User: The target is an antibiotic biosynthesis monooxygenase from Pseudomonadota, and the binder is a nanobody.

Target sequence: MTRDASYYTILVEFDLKPGCRTAFMPLMLENARSSLSDEPGCLVFDVLSRADDEERVVLYEVYRDKSAFDAHLRAPHFLSFDAAIGDYVAAKRVIELSMESPPSAVTM

Starting nanobody: QVQLQESGGGLVQPGGSLRLSCAASGDGFDLYVAGWYRQSPGKQRELVATISRAGNTKHVYSVKGRFTISRENAKNAWYLQMNSLKPEDTGVYYCHASDYFDRESWGQGTQVTVSS

In silico complex, binder last:
């Protein structure tokens, strides 16, 4: 199994406050769309919900490198998103991942 | 982790002013949420103010209108301007930073004493 050390990959988990999905999800989907369209270094931004609990949202994100992820954190659409979601989120966890296989979604 | 160092504390009379400074080491200072906390004798450390990555500020009610948090990303620093100081503002003030992963960094603290 080969590792590709060039990509920066994270998994983000949000536990939403009860009843906040309707307010949170439009903001999340707009942030995802803007990240893919406006950031050359954002290669994957998948927005998922746990099948057993729609108020647990999971993001899978792949960036060209760490510098591209830092650029995402400075982007106006991210700053707007980050500022807007605090009241809807009970908990956030961010997990750094190592890409163990060639990224299949990069060419998409 | 960022290393943080406070300065600007001291003894001041009621009604006076102080400006606290926090110097941060390392790159990417603009990516942190920055803040100030304080600890009065016999009490737990409490939040005073925060400033977001975008520059939005929040102040706790007891200091609103008297204290102002600000940041200078080019100097890797943030500040707490404290006006109209009261004896109940006495305590050790700590600068604080958190990154996107919610990893926290704390300064060593600077003493502020407000007494006549």
């Amino acid at each position: 199994m080969t590792r590709d050390a060039s990509y920066y990959t994270i998994l983000v988990e949000f536990d939403l406050k009860p009843g906040c999905r309707t307010a949170f999800m439009p903001l999340m989907l707009e942030n995802a769309r803007s990240s893919l369209s406006d950031e050359p270094g954002c290669l994957v931004f998948d927005v998922l919900s746990r099948a057993d609990d729609e108020e647990r949202v999971v993001l899978y994100e792949v960036y060209r490198d760490k510098s591209a992820f830092d650029a995402h954190l400075r982007a106006p659409h991210f700053l707007s998103f980050d500022a807007a979601i605090g009241d809807y989120v009970a908990a956030k966890r961010v997990i750094e991942l190592s890409m163990e296989s060639p990224p299949s979604a990069v060419t998409m | 982790q960022v290393q943080l160092q406070e300065s600007g504390g001291g003894l001041v009379q009621p009604g006076g002013s102080l400006r606290l400074s926090c110097a941060a080491s390392g790159d990417g200072f603009d990516l942190y949420v920055a803040g100030w906390y304080r600890q009065s004798p016999g009490k737990q450390r409490e939040l005073v103010a925060t400033i977001s990555r975008a520059g939005n500020t929040k102040h706790v009610y007891s200091v609103k209108g008297r204290f102002t948090i600000s940041r200078e990303n080019a100097k890797n620093a943030w500040y707490l301007q404290m006006n109209s100081l009261k004896p109940e503002d006495t305590g050790v003030y700590y600068c604080h930073a958190s990154d996107y992963f919610d990893r926290e960094s704390w300064g060593q603290g600077t003493q502020v004493t407000v007494s006549s």

What is the site like?

Reply: It spans helices and neighboring strands, mixing hydrophobic and charged residues. The structures and binding effects are all computed, not measured, and may be mistaken. Numbering is sequential along each chain, with no antibody scheme.

In the binder's CDR1 loop, D30 forms a salt bridge with target R74, and L31 lies against D70, L73 and R74. In CDR2, R53 pairs with target D82, and A54 touches L79. In CDR3, Y100 rests on target F69, L73, F78 and V94 and makes a backbone hydrogen bond to K92, while F101 meets F69, V94 and E96. This design is the baseline until a step improves on it.

User: Is binding worse or better with Y100S and D102G?

Reply: Far worse, by prediction, and no reliable pose emerges. Serine removes the ring that covers the target's hydrophobic cluster. Binder D102 only grazes target K92, so losing the tyrosine is the likelier cause.

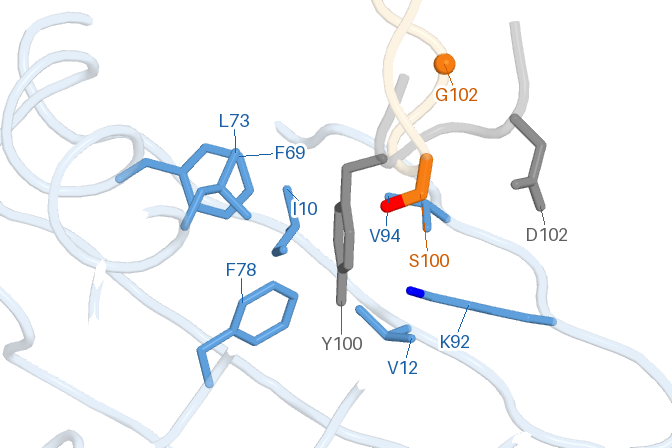
Y100S and D102G near target F69, L73, F78 and K92, with old side chains gray, new ones orange and target residues blue. These views use one predicted model apiece and draw its polar contacts as dashes; the description keeps to bonds found in a majority of the models.

User: Following D30P and R53W, how does the binder compare with the baseline?

Reply: It is predicted to bind far worse, with no dependable placement. The swaps remove the charges that pair with target R74 and D82. Proline also restricts the backbone and tryptophan adds bulk, so several causes are plausible.

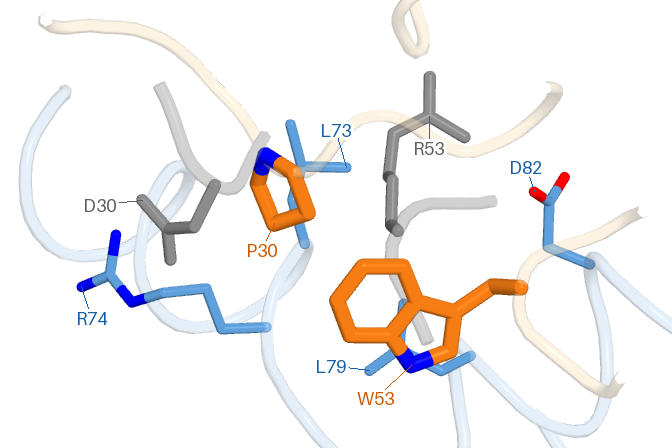
D30P and R53W beside target R74, L79 and D82.

User: Can the G28K and R53I variant out-bind the baseline?

Reply: Yes, it is predicted to. Binder G28 only brushes target R74, whereas lysine forms a salt bridge with D70, despite the like charge of target K66 nearby. Isoleucine gives up the bridge to target D82 and settles against F78 and L79, which suit a nonpolar side chain. Either swap could supply the gain, and both enter the baseline.

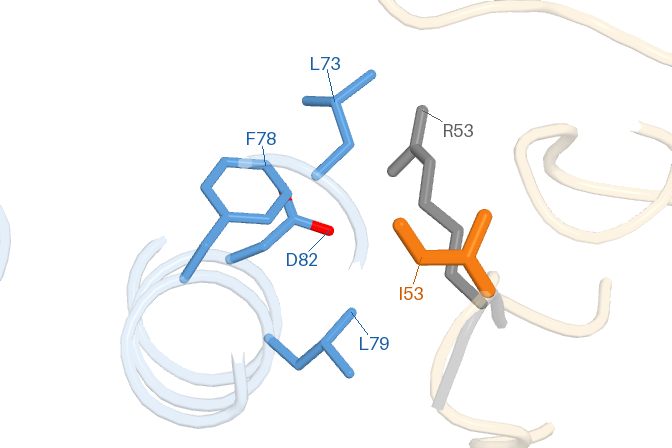
R53I among target L73, F78, L79 and D82.

User: Is binding worse or better with I53N and F101H?

Reply: Far worse in the prediction, which leaves the pose uncertain. Both swaps put polar groups where the binder meets nonpolar surface: target F78 and L79 for I53, and F69 and V94 for F101. Burying those groups probably costs more than it returns.

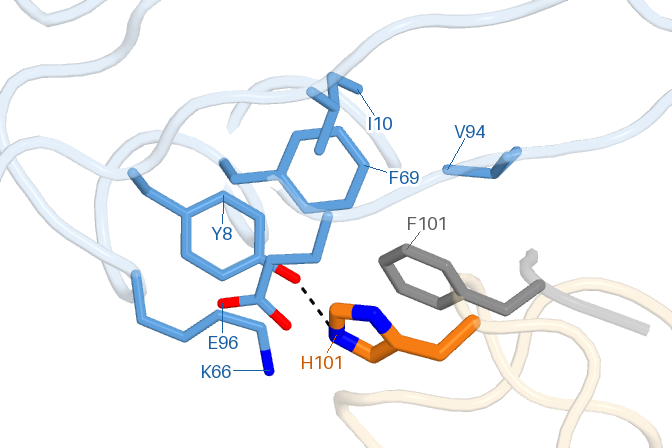
F101H near target F69, V94 and E96.

User: How does the binder compare after K28N and L31R?

Reply: Its computed binding is far worse, without a trustworthy pose. Asparagine cannot keep the salt bridge to target D70. Arginine brings a long, positive side chain to where leucine lies against target L73 and R74, and may repel the latter.

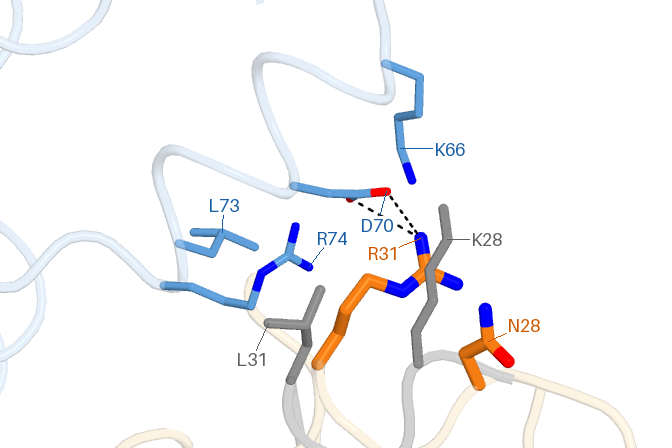
K28N and L31R beside target K66, D70, L73 and R74.

User: Can a variant with D30E and S98K beat the baseline?

Reply: No, it is predicted to fall short. Glutamate keeps the salt bridge to target R74, and binder position 98 makes no lasting contact as serine or lysine. The contacts do not explain the decline.

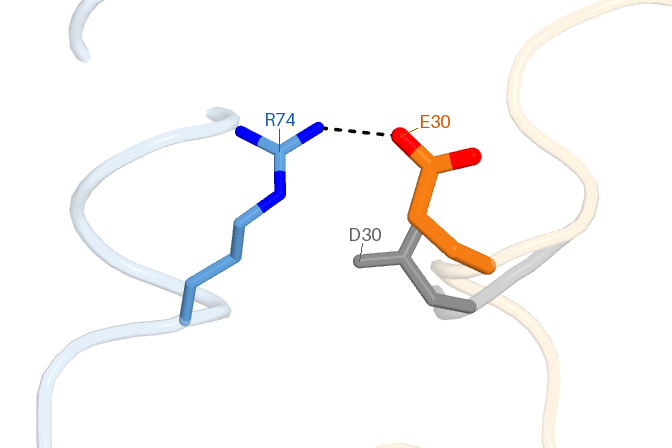
D30E next to target R74.

User: Do Y100D and F101V make binding worse or better?

Reply: Far worse, as modelled, and the binder has no clear placement. Aspartate puts a charge where tyrosine covers target F69, L73 and F78, and valine has less reach toward V94 and E96. Losing both rings likely strips much of CDR3's hydrophobic contact.

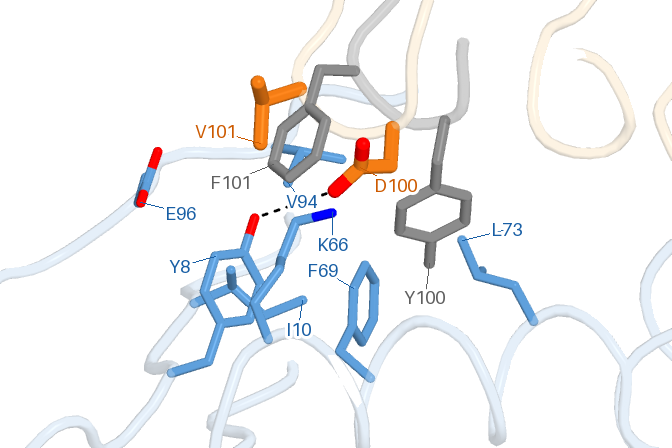
Y100D and F101V near target F69, L73, V94 and E96.

User: Following K28W and Y100S, how does the binder compare?

Reply: It is expected to bind far worse, and its pose is unresolved. Tryptophan has no charge to offer target D70, and serine cannot fill the tyrosine's space. Y100S again accompanies a large loss, which casts suspicion on it without isolating it.

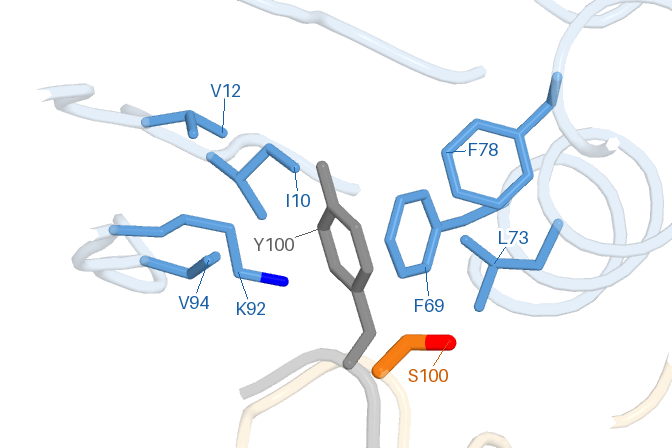
Y100S overlaid on the earlier design's pose, near target F69, L73, F78 and V94.

User: Can the D30L and I53H variant out-bind the baseline?

Reply: No, its predicted binding falls far short, with no convincing pose. Leucine removes the negative partner of target R74, while histidine brings a more polar ring to target F78 and L79. Either mismatch could be responsible.

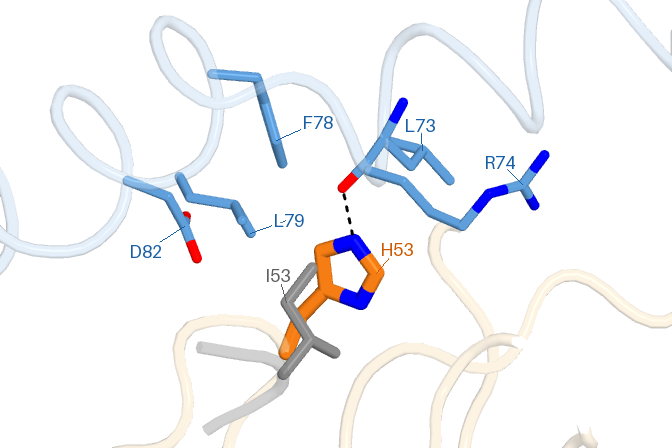
I53H among target L73, F78, L79 and D82.

User: Is binding worse or better with D30Y and F101Y?

Reply: The prediction is far worse, and no pose is dependable. Tyrosine at binder position 30 cannot form the salt bridge to target R74. At 101, the added hydroxyl may fit poorly near target F69 and V94, though its effect cannot be separated from the lost charge.

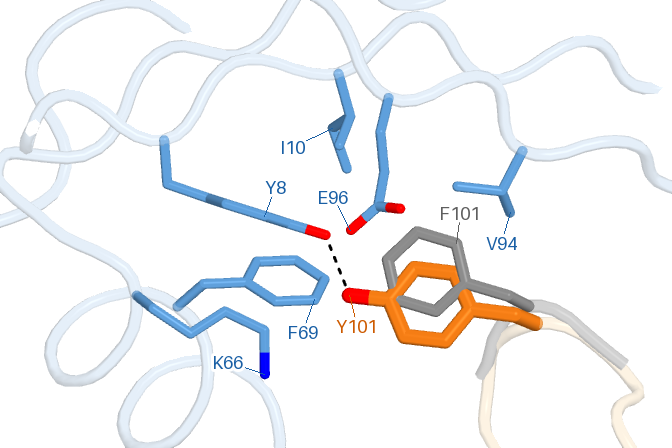
F101Y beside target F69, V94 and E96.

User: With L31V and A54I, how does the binder compare with the baseline?

Reply: It is predicted to bind worse. Valine may be too short to keep leucine's contacts with target D70, L73 and R74, and isoleucine may crowd the spot where alanine touches target L79. There is no reliable pose to check either idea against.

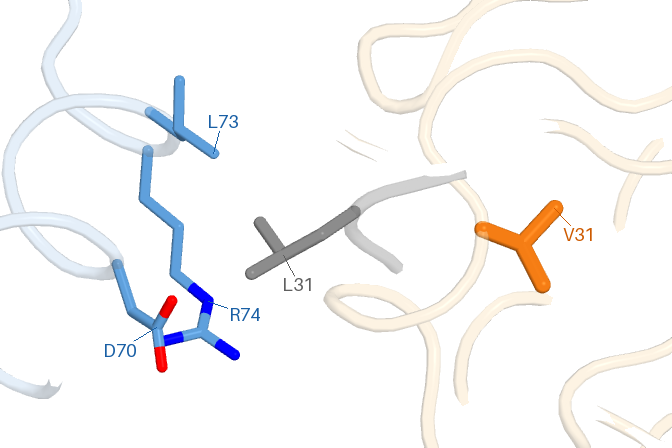
L31V laid onto the earlier design's pose, beside target D70, L73 and R74.

User: Can A54S with F101L beat the baseline?

Reply: Yes, predicted binding improves. Serine stays against target L79, also touches D82 and A83, and hydrogen-bonds to D82, a natural partner for a hydroxyl. Nearby, binder N56 gains contact with target A83 and a hydrogen bond to its backbone. Leucine keeps target V94 and E96 but loses F69, so a ring appears dispensable at 101. The new CDR2 bonds may explain the gain, though neither swap is tested alone. Both join the baseline.

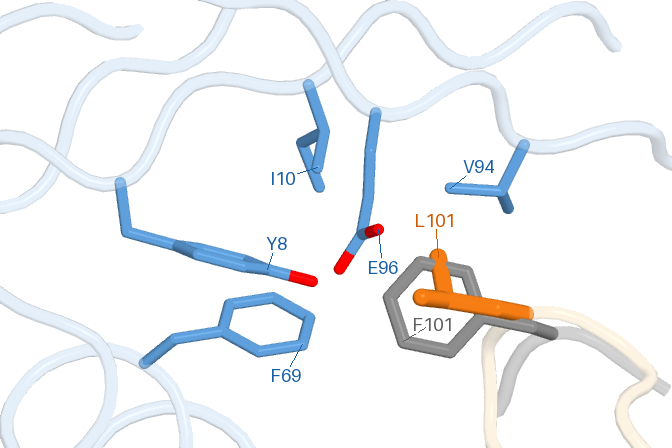
F101L near target F69, V94 and E96.

User: Is binding worse or better with L31T and L101I?

Reply: Worse, by prediction. Threonine still touches target L73 and R74 but no longer reaches D70. Binder K28 also loses its salt bridge to D70, along with its closeness to target K66. Isoleucine retains target V94 and E96, and binder S54 adds a backbone hydrogen bond to D82, so a loosened CDR1 seems the likelier cause.

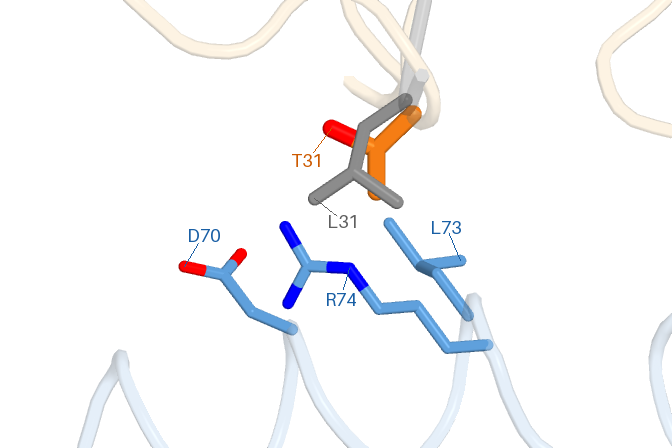
L31T beside target D70, L73 and R74.

User: Following D30E and I53L, how does the binder compare?

Reply: Its modelled binding is worse. Glutamate preserves the bridge to target R74, and binder S54 gains a backbone hydrogen bond to D82. However, leucine only skims target L73, F78, L79 and D82, whereas isoleucine sits against F78 and L79. Side-chain shape may therefore matter at 53 as well as hydrophobicity.

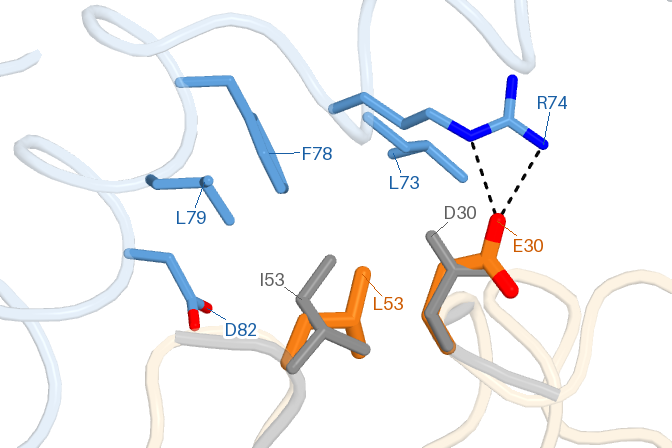
I53L and D30E near target R74, F78, L79 and D82.

User: Can the S52D and Y100P variant out-bind the baseline?

Reply: No, it is predicted to fall far short and has no settled pose. Proline lacks tyrosine's aromatic surface and may disrupt the backbone hydrogen bond to target K92. Aspartate could add repulsion where binder S52 lightly touches target D82.

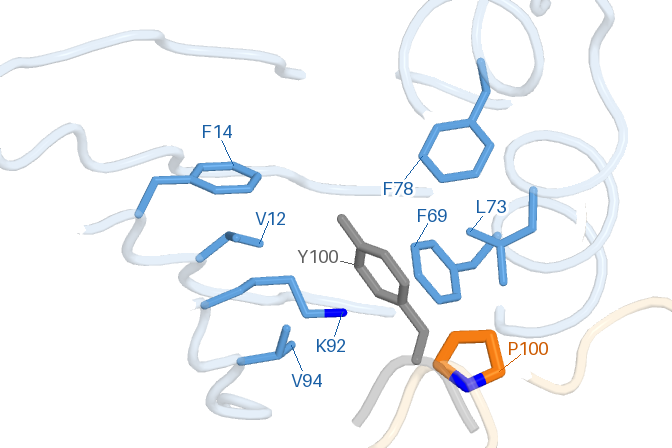
Y100P overlaid on the earlier design's pose, near target F69, F78, K92 and V94.

User: Do A34V and S52R make binding worse or better?

Reply: Better, according to the prediction. Where serine hardly reaches target D82, arginine lies against it, forms a salt bridge and hydrogen-bonds to its backbone. Binder S54 adds a backbone hydrogen bond to D82 and binder D102 pairs with target K92, although I53 loses target L79. Binder position 34 has no stable contact before or after, so arginine is the more evident contributor, but valine could help indirectly. Both swaps carry into the baseline.

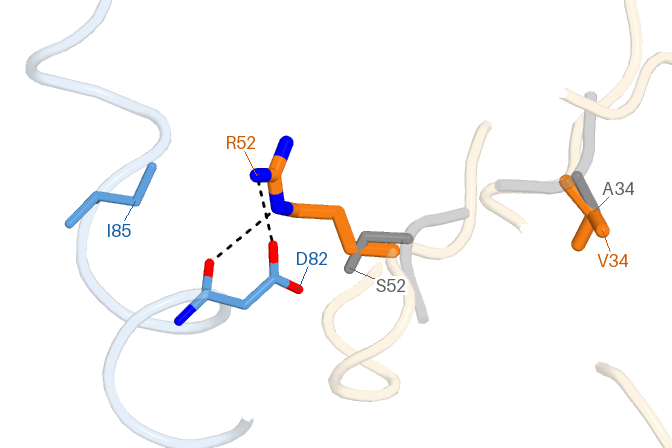
S52R and A34V, shown with target D82 and I85.

User: How does the binder compare after L31K and R52L?

Reply: It is expected to bind far worse, and its placement is uncertain. Leucine cannot reproduce arginine's salt bridge and side-chain hydrogen bonding at target D82. Lysine puts a positive charge near target L73 and R74, probably a poor setting for it.

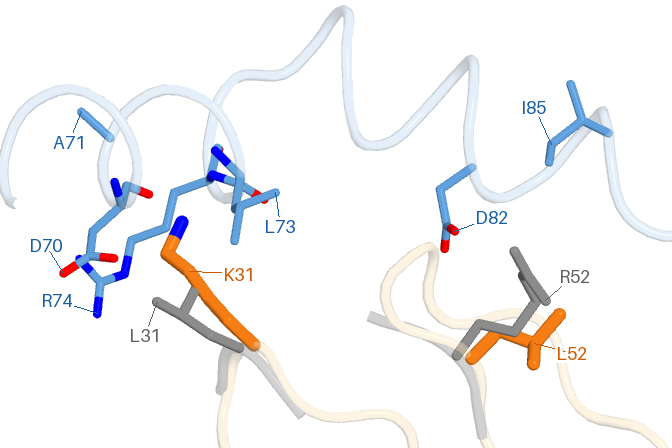
L31K and R52L laid onto the earlier design's pose, near target L73, R74 and D82.

User: Can a variant with R52F and L101P beat the baseline?

Reply: No, computed binding falls far short, with no credible pose. Phenylalanine offers target D82 bulk without a complementary charge. Proline may distort CDR3 and forfeit leucine's contacts with target V94 and E96.

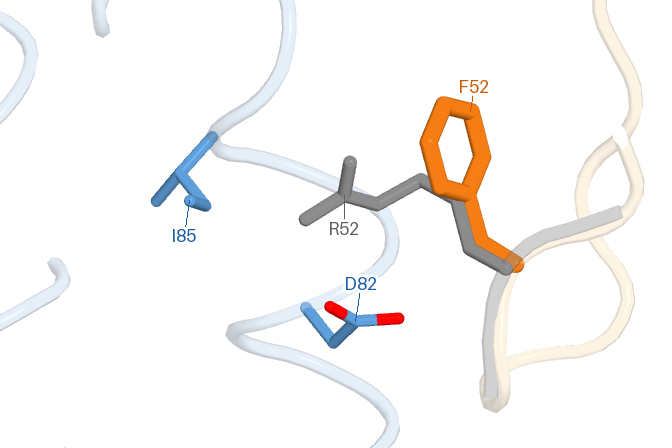
R52F overlaid on the earlier design's pose, beside target D82 and I85.

User: Which design is best overall?

Reply: The one carrying G28K, A34V, S52R, R53I, A54S and F101L. It is predicted to bind far better than the starting nanobody, with moderate confidence in the modelled interface.

Final sequence: QVQLQESGGGLVQPGGSLRLSCAASGDKFDLYVVGWYRQSPGKQRELVATIRISGNTKHVYSVKGRFTISRENAKNAWYLQMNSLKPEDTGVYYCHASDYLDRESWGQGTQVTVSS

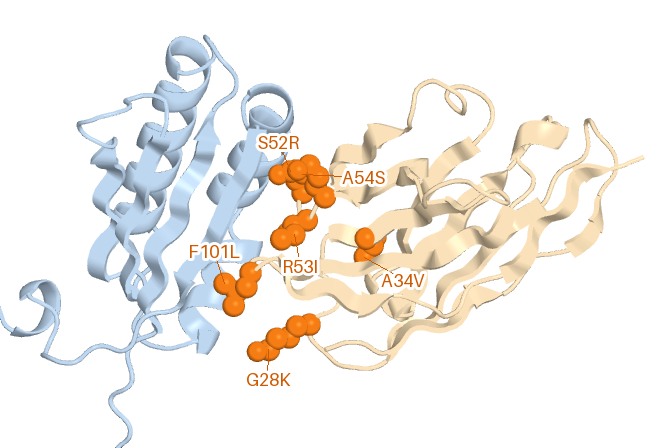
The whole final complex, with the target pale blue, the binder pale orange and side chains that differ from the start as orange spheres.

User: What does this target want from a binder?

Reply: The predictions favor hydrophobic contacts flanked by matched charges, though the swaps come in pairs, so each position's preference is an inference.

In CDR3, they favor tyrosine at 100 over target F69, L73, F78 and V94, with a backbone hydrogen bond to K92. Leucine suits 101, against target V94 and E96. The other main nonpolar contacts are binder L31 by target L73 and binder I53 on target F78.

Around these, binder K28, D30, R52, K58 and D102 pair with target D70, R74, D82, D87 and K92, respectively. The small polar binder residues S54 and N56 add hydrogen bonds to target D82 and the backbone of A83.

The predictions argue against removing the ring at 100, dropping the charges at 28, 30 or 52, placing positive charge at 31 or polar groups at 53, and putting proline at 30, 100 or 101. Even the conservative swaps D30E, L31V and I53L appear only in designs predicted to bind worse, so length and branching deserve as much care as chemical class.